Side-chain swaps in a minibinder against a Pedobacter transcriptional regulator

The target is a winged helix-turn-helix transcriptional regulator from Pedobacter, or possibly one domain of it: MEKTRNTQCIKELMNLRDSFDALNGKWKLPVLQYLFNRQDELNGFRKIAQGIEGISDKMLAKELRELEENNLIQKLCCEVSHSSIRYQISEHGKTTIPLIRTLVEWGRMHREVATNIIKKPS

The starting binder is: SKDERRFKRFLARLQKALRDYKRILRDNPNLSEFARESAEAMVVLIEFMIDKVTRWLAEAERRRRAEEGEERRS

Here is the predicted structure of the unmutated complex.
Amino acid sequence: MEKTRNTQCIKELMNLRDSFDALNGKWKLPVLQYLFNRQDELNGFRKIAQGIEGISDKMLAKELRELEENNLIQKLCCEVSHSSIRYQISEHGKTTIPLIRTLVEWGRMHREVATNIIKKPS
Amino acid sequence: SKDERRFKRFLARLQKALRDYKRILRDNPNLSEFARESAEAMVVLIEFMIDKVTRWLAEAERRRRAEEGEERRS
């Protein structure tokens, strides 16, 4: 019984590691959010690179490849050459958005409890 | 054990990533809303993961010491 519970804990930690590897990257979450907010647009590489302040072309290419490998985004091949390649957030990628939003909201409330409740009356 | 070494390595990667995200937030006050929020979310997520891994490693250490203590009494 302890051995079985320890095995389940190991599996849980391995799942956390896989989740970290899928989402960890300076720009992965900004790219996901950019595409989530622009699902009705044609998002080519140049447009994404210009829309995310501070990302280099090399880094964006890396992040897009890794996101696609983890099925968080989809590369859409058009009838024309590579200049027509576009990206969209996948259904699986969309599942990360509520999670991230919830974590950000909780983190904001947590910091306000720790830092602002003592100092600000309202 | 092999799992202990694996998760100690993962813990080290988490701690490095935490420092990196905090540095990004500190050094780039003009980040876009998207970039700031995503880095903040990653900090919260990484801190949660550090807690989970640290707890497991502490339990694994206690289990190993208990086994070693029983063997010494024999």

Every structure and reported effect here comes from computational prediction, not measurement.

The lysine 52 to alanine mutant is predicted to underperform the starting binder, which serves as the first baseline. Lys52, on the binder's second helix, lies against target Leu16, and the mutant cannot be placed reliably on the target. Lysine's long hydrocarbon stem probably covers the leucine in a way that a methyl group cannot.

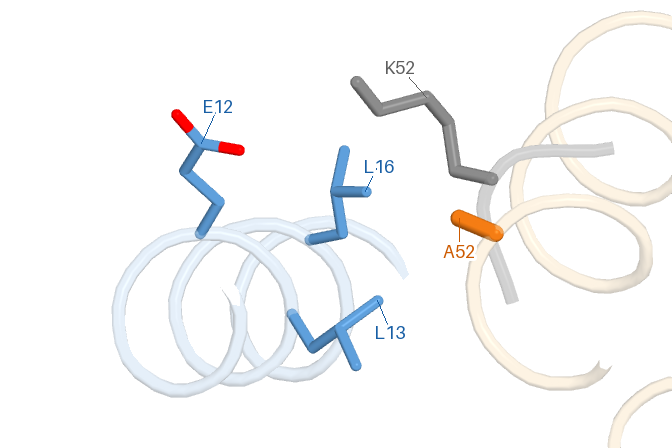
Lysine 52 to alanine near target Glu12, Leu13 and Leu16, with the old side chain gray, the new one orange and target residues blue. These views use one predicted model apiece and draw its polar contacts as dashes; only those that persist from model to model count as bonds in the text.

Changing arginine 6 to tryptophan makes for a far worse predicted binder. Arg6, on the first helix, rests on target Met14 and sits close to the like charge of target Arg17. Although the swap removes that pairing, no dependable binding arrangement emerges, perhaps because a rigid indole cannot fit where a flexible chain does.

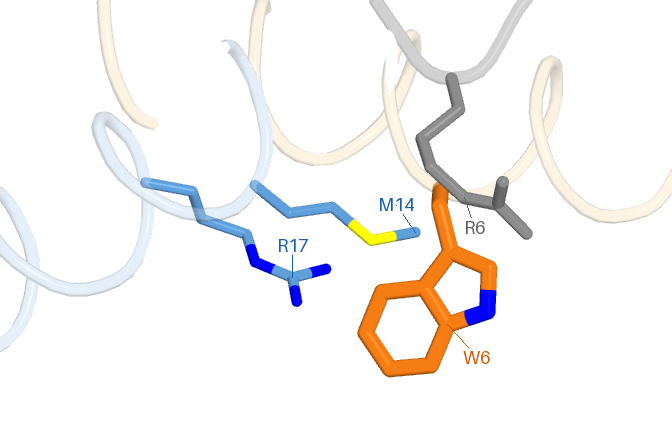
Arginine 6 to tryptophan, with target Met14 and Arg17.

Benchmarked against the baseline, the tyrosine 21 to valine mutant ranks far lower for predicted binding. Tyr21, on the first helix, hydrogen-bonds to Asn24 and the backbone of Gly25 in a target loop. Valine is short and has no hydroxyl, so losing these bonds may explain why the mutant's placement becomes uncertain.

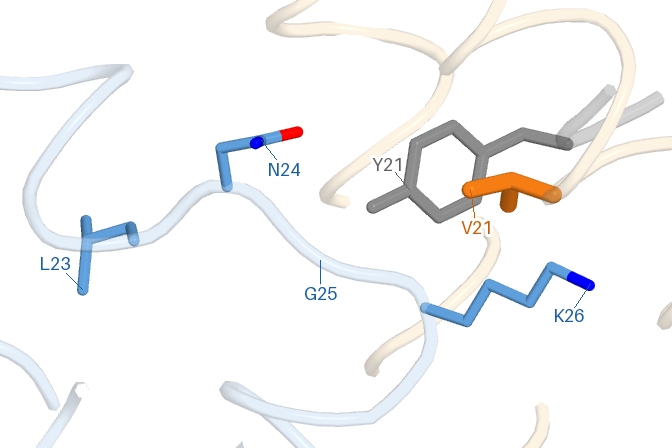
Tyrosine 21 to valine, with target Leu23, Asn24, Gly25 and Lys26.

Following the swap of valine 53 to tryptophan, computed binding is greatly reduced. Val53, on the second helix, only grazes target Leu13, and the mutant has no well-defined position on the target. A light contact need not mean spare room, and the large ring plausibly crowds the interface.

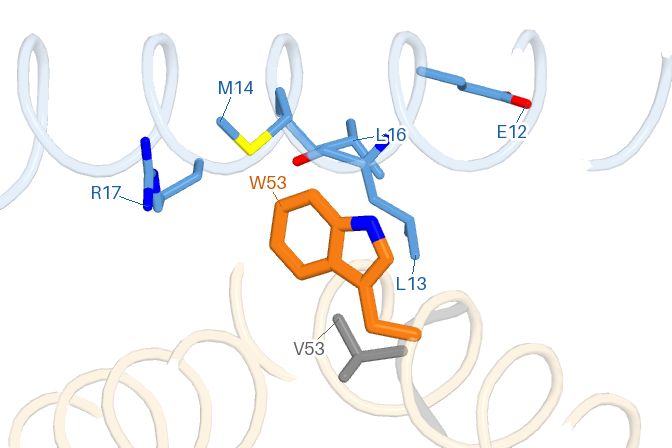
Valine 53 to tryptophan, overlaid on the baseline pose, with target Glu12, Leu13, Met14, Leu16 and Arg17.

Swap phenylalanine 7 to leucine and the binder ends up weaker in the prediction. Both side chains reach from the first helix to target Ile10, Leu13 and Met14. Elsewhere, binder Met42 gains contact with target Phe20, binder Arg6 is no longer close to target Arg17, and binder Arg63 loses its hydrogen bond to target Asn6. These mixed shifts give no clear cause, though leucine may cover the patch less fully.

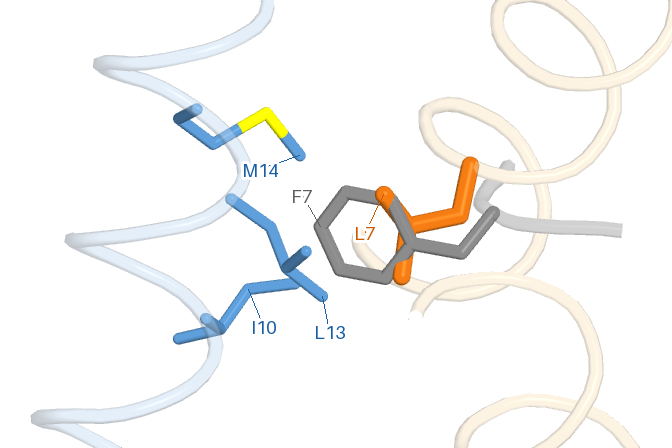
Phenylalanine 7 to leucine, with target Ile10, Leu13 and Met14.

The serine 38 to glycine mutant outperforms the baseline in predicted binding and replaces it. Ser38, on the second helix, sits against target Leu29 and Pro30, whereas glycine just brushes Leu29. The contacts alone do not explain the gain, but removing a hydroxyl from a nonpolar spot may let the surfaces settle together more easily.

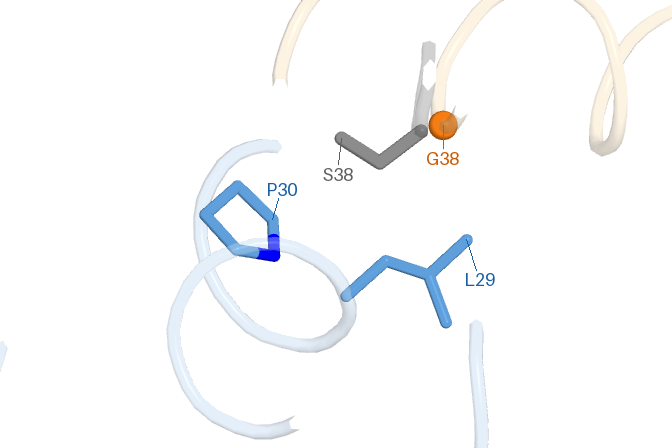
Serine 38 to glycine, with target Leu29 and Pro30.

Against the target, leucine 45 to arginine makes for a much poorer binder, as modelled. Leu45, midway along the second helix, meets target Leu103, and the mutant finds no convincing fit. The likely cost is placing a charged group, which needs water or a polar partner, against a hydrophobic surface.

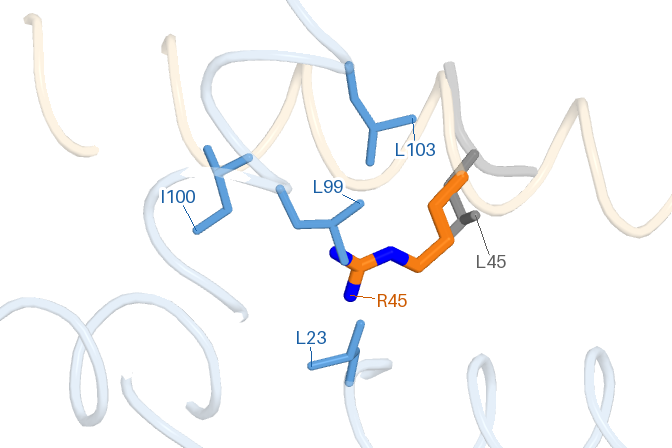
Leucine 45 to arginine, overlaid on the baseline pose, with target Leu23, Leu99, Ile100 and Leu103.

Compared with the baseline, the tryptophan 56 to methionine mutant ranks lower for computed binding. Trp56, on the second helix, hydrogen-bonds to target Asn6 and covers target Ile10 and Leu13. Methionine keeps only the Leu13 contact, which suggests that the indole's breadth, its hydrogen-bonding nitrogen or both are useful here.

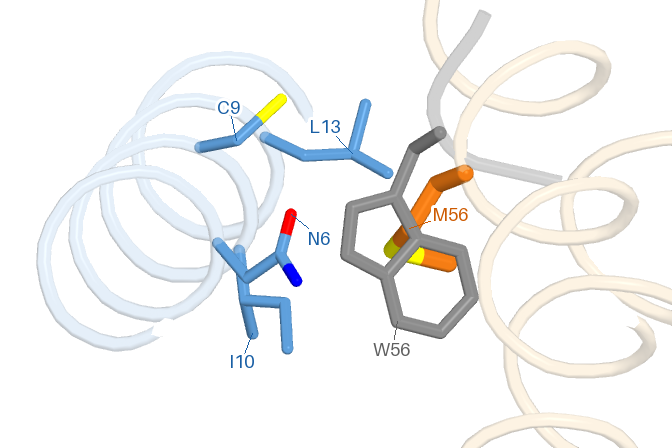
Tryptophan 56 to methionine, with target Asn6, Cys9, Ile10 and Leu13.

With leucine 45 changed to lysine, predicted binding falls sharply. As with arginine, the leucine that meets target Leu103 is gone and the complex cannot be modelled with confidence. The shared result suggests that this site rejects a long, positively charged side chain, whatever the shape of its tip.

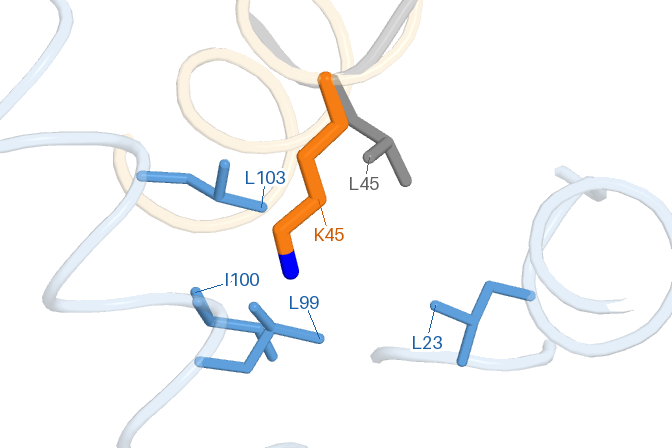
Leucine 45 to lysine, overlaid on the baseline pose, with target Leu23, Leu99, Ile100 and Leu103.

Swap methionine 49 to tyrosine and the binder is expected to be far weaker. Met49, on the second helix, nestles against target Leu16 and Phe20, while the mutant has no reliable placement. A stiff ring with a polar tip may be unable to follow a hydrophobic contour that suits methionine.

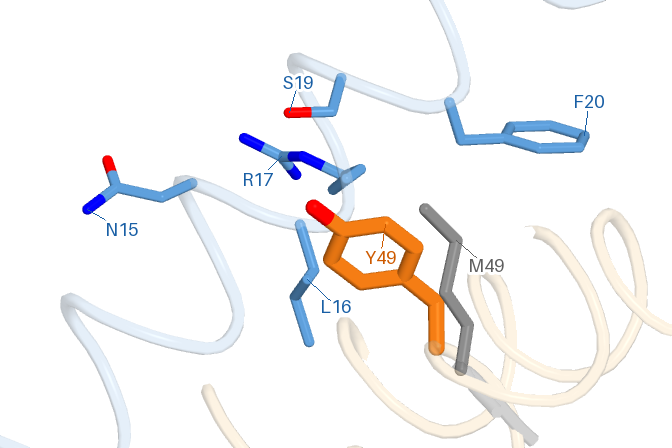
Methionine 49 to tyrosine, overlaid on the baseline pose, with target Asn15, Leu16, Arg17, Ser19 and Phe20.

The phenylalanine 34 to leucine mutant's predicted binding far exceeds that of the baseline, and the swap is carried forward alongside Gly38. Phe34, early in the second helix, touches only target Gln33, whereas leucine also reaches target Pro30 and Tyr34. Binder Phe10 gains contact with target Leu16 as well. The smaller, branched side chain appears to seat better against this target helix than the flat ring.

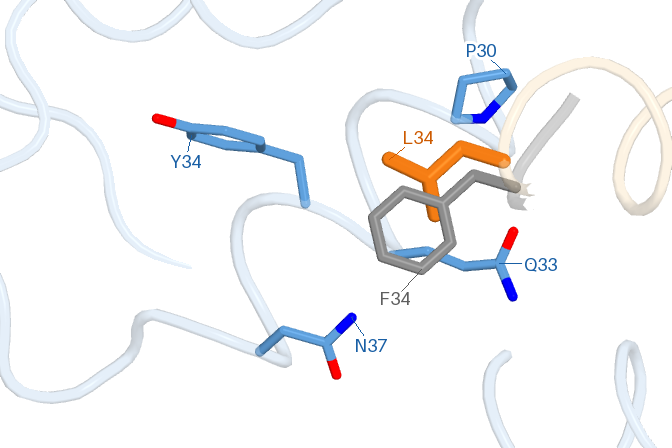
Phenylalanine 34 to leucine, with target Pro30, Gln33, Tyr34 and Asn37.

Changing phenylalanine 48 to glutamate yields a far worse binder in the calculation. In the baseline, Phe48 on the second helix leans on target Leu16, but glutamate makes no consistent contact with the target. A carboxylate presumably prefers water and gives up the nonpolar cover that the ring provides.

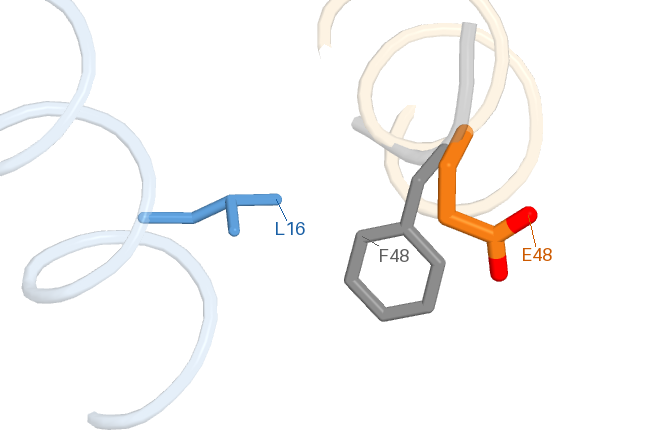
Phenylalanine 48 to glutamate, with target Leu16.

Set against the baseline, the isoleucine 46 to serine mutant ranks lower for predicted binding. Ile46, on the second helix, presses against target Phe20, which serine scarcely reaches. Binder Leu45 picks up contact with Phe20, but binder Arg6, Phe10 and Arg13 lose their packing with target Arg17, Leu16 and Phe20, respectively. Removing hydrophobic bulk from one helix thus seems to loosen the other.

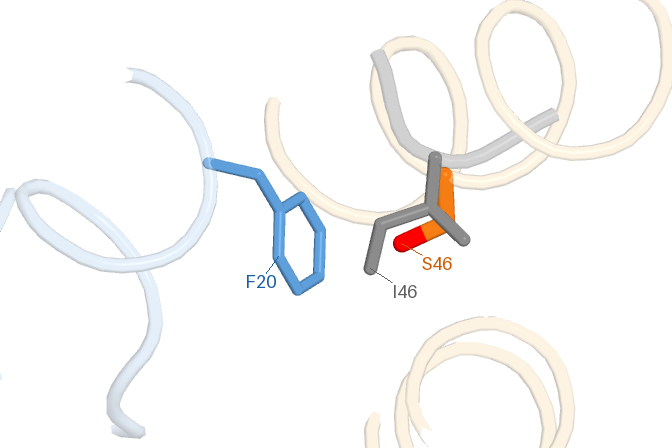
Isoleucine 46 to serine, with target Phe20.

After the swap of methionine 49 to glutamine, modelled binding is much reduced. Glutamine is close to methionine in length and flexibility, yet the mutant has no settled position on the target. Since tyrosine also does badly, size alone is an unlikely explanation: both put a polar group where methionine meets target Leu16 and Phe20.

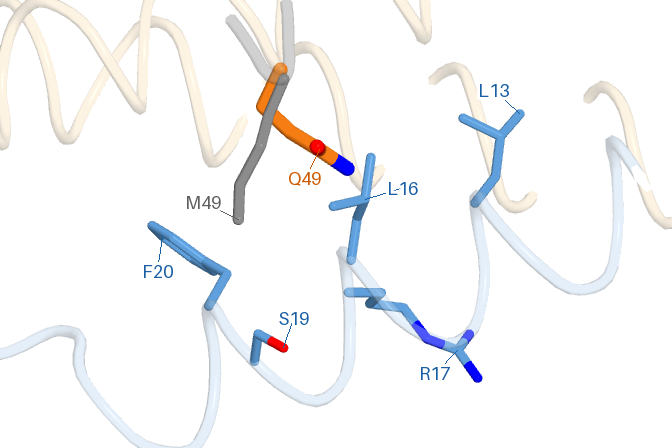
Methionine 49 to glutamine, overlaid on the baseline pose, with target Leu13, Leu16, Arg17, Ser19 and Phe20.

Swap phenylalanine 7 to leucine, this time with Leu34 and Gly38 present, and the binder again ends up weaker by prediction. Leucine still touches target Ile10, Leu13 and Met14, but binder Arg6 loses its packing with target Arg17, and binder Phe10 with target Leu16. A decline in both backgrounds suggests that the aromatic ring fills this site better, even with the same partners.

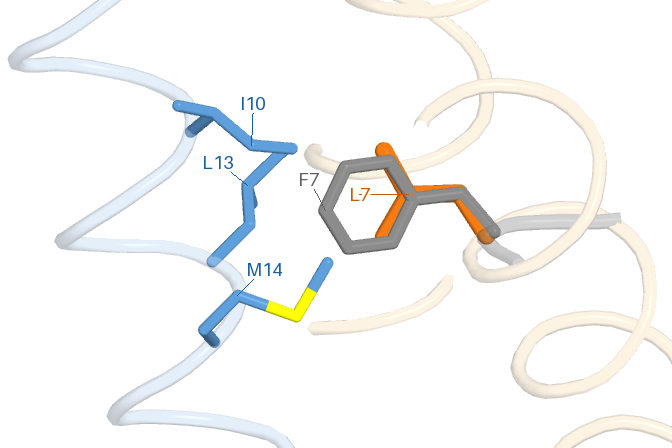
Phenylalanine 7 to leucine, with target Ile10, Leu13 and Met14.

The mutant combining isoleucine 24 to glutamine with alanine 35 to methionine is predicted to outperform the baseline, and both swaps are kept. On the first helix, Gln24 lies against target Lys26 as isoleucine does. On the second, Ala35 only skims target Trp27 and Pro30, whereas methionine packs against both and against Lys26. That added packing is a plausible source of the gain, but neither swap is tested alone, so neither can take the credit.

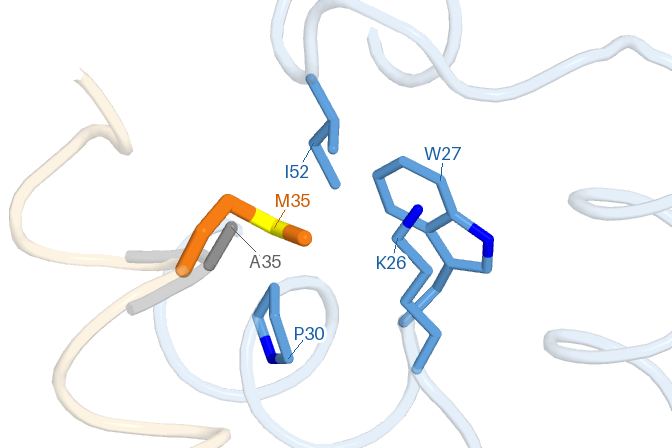
Alanine 35 to methionine, with target Lys26, Trp27, Pro30 and Ile52.

Against the target, phenylalanine 10 to tyrosine makes for a far worse predicted binder. Phe10, on the first helix, contacts target Leu16, Arg17 and Phe20. Tyrosine keeps the latter two and hydrogen-bonds to the Arg17 backbone, but loses Leu16. Binder Met42 gains contact with target Phe20, while binder Arg13 loses it and binder Arg6 and Phe7 come away from target Met14. Accommodating the hydroxyl apparently costs more in packing than the new bond returns.

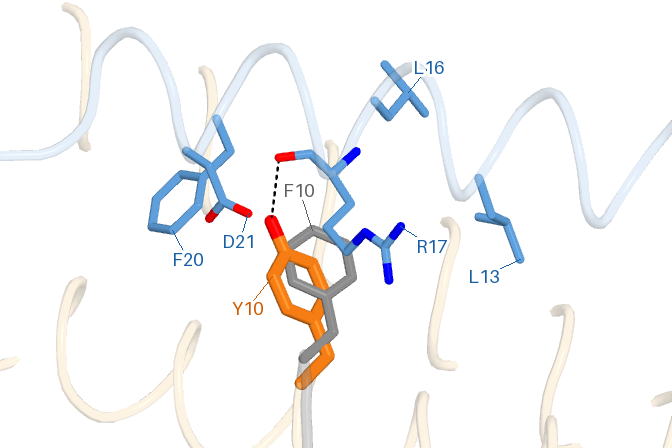
Phenylalanine 10 to tyrosine, with target Leu13, Leu16, Arg17, Phe20 and Asp21.

Benchmarked against the baseline, the glutamate 37 to leucine mutant ranks about equally for predicted binding, and glutamate is retained. Either side chain extends from the second helix to target Val104. The contact may need only the hydrocarbon portion that they share.

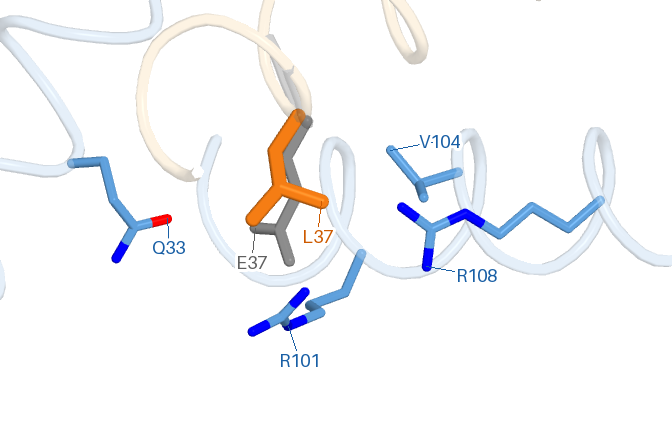
Glutamate 37 to leucine, with target Gln33, Arg101, Val104 and Arg108.

The best design overall carries Gln24, Leu34, Met35 and Gly38, has a confidently modelled interface and is predicted to bind far better than the starting binder: SKDERRFKRFLARLQKALRDYKRQLRDNPNLSELMREGAEAMVVLIEFMIDKVTRWLAEAERRRRAEEGEERRS

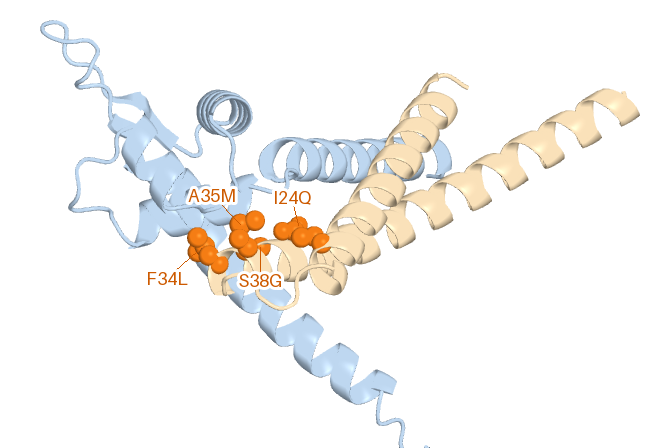
The final complex, with the target pale blue, the binder pale orange and side chains that differ from the start as orange spheres.

For this target, the predictions favor a closely fitted nonpolar face. Binder Phe10, Ile46, Phe48 and Met49 cover the target's Leu16 and Phe20 patch, with long-stemmed Lys52 also on Leu16, while binder Leu45 meets target Leu103. Toward target Ile10, Leu13 and Met14, they favor aromatic Phe7 and Trp56 and flexible Arg6 in the binder. Binder Tyr21 and Trp56 also supply hydrogen bonds, to the target's Asn24–Gly25 loop and Asn6, respectively. Around target Pro30, shape seems to matter more than bulk: the binder does best with leucine at 34, glycine at 38 and methionine at 35, the last supported only together with Gln24. Position 37 accepts glutamate or leucine. The predictions disfavor charge at binder positions 45 and 48, polar groups at 10, 46 and 49, tryptophan at 6 and 53, and smaller side chains at 7, 21, 52 and 56.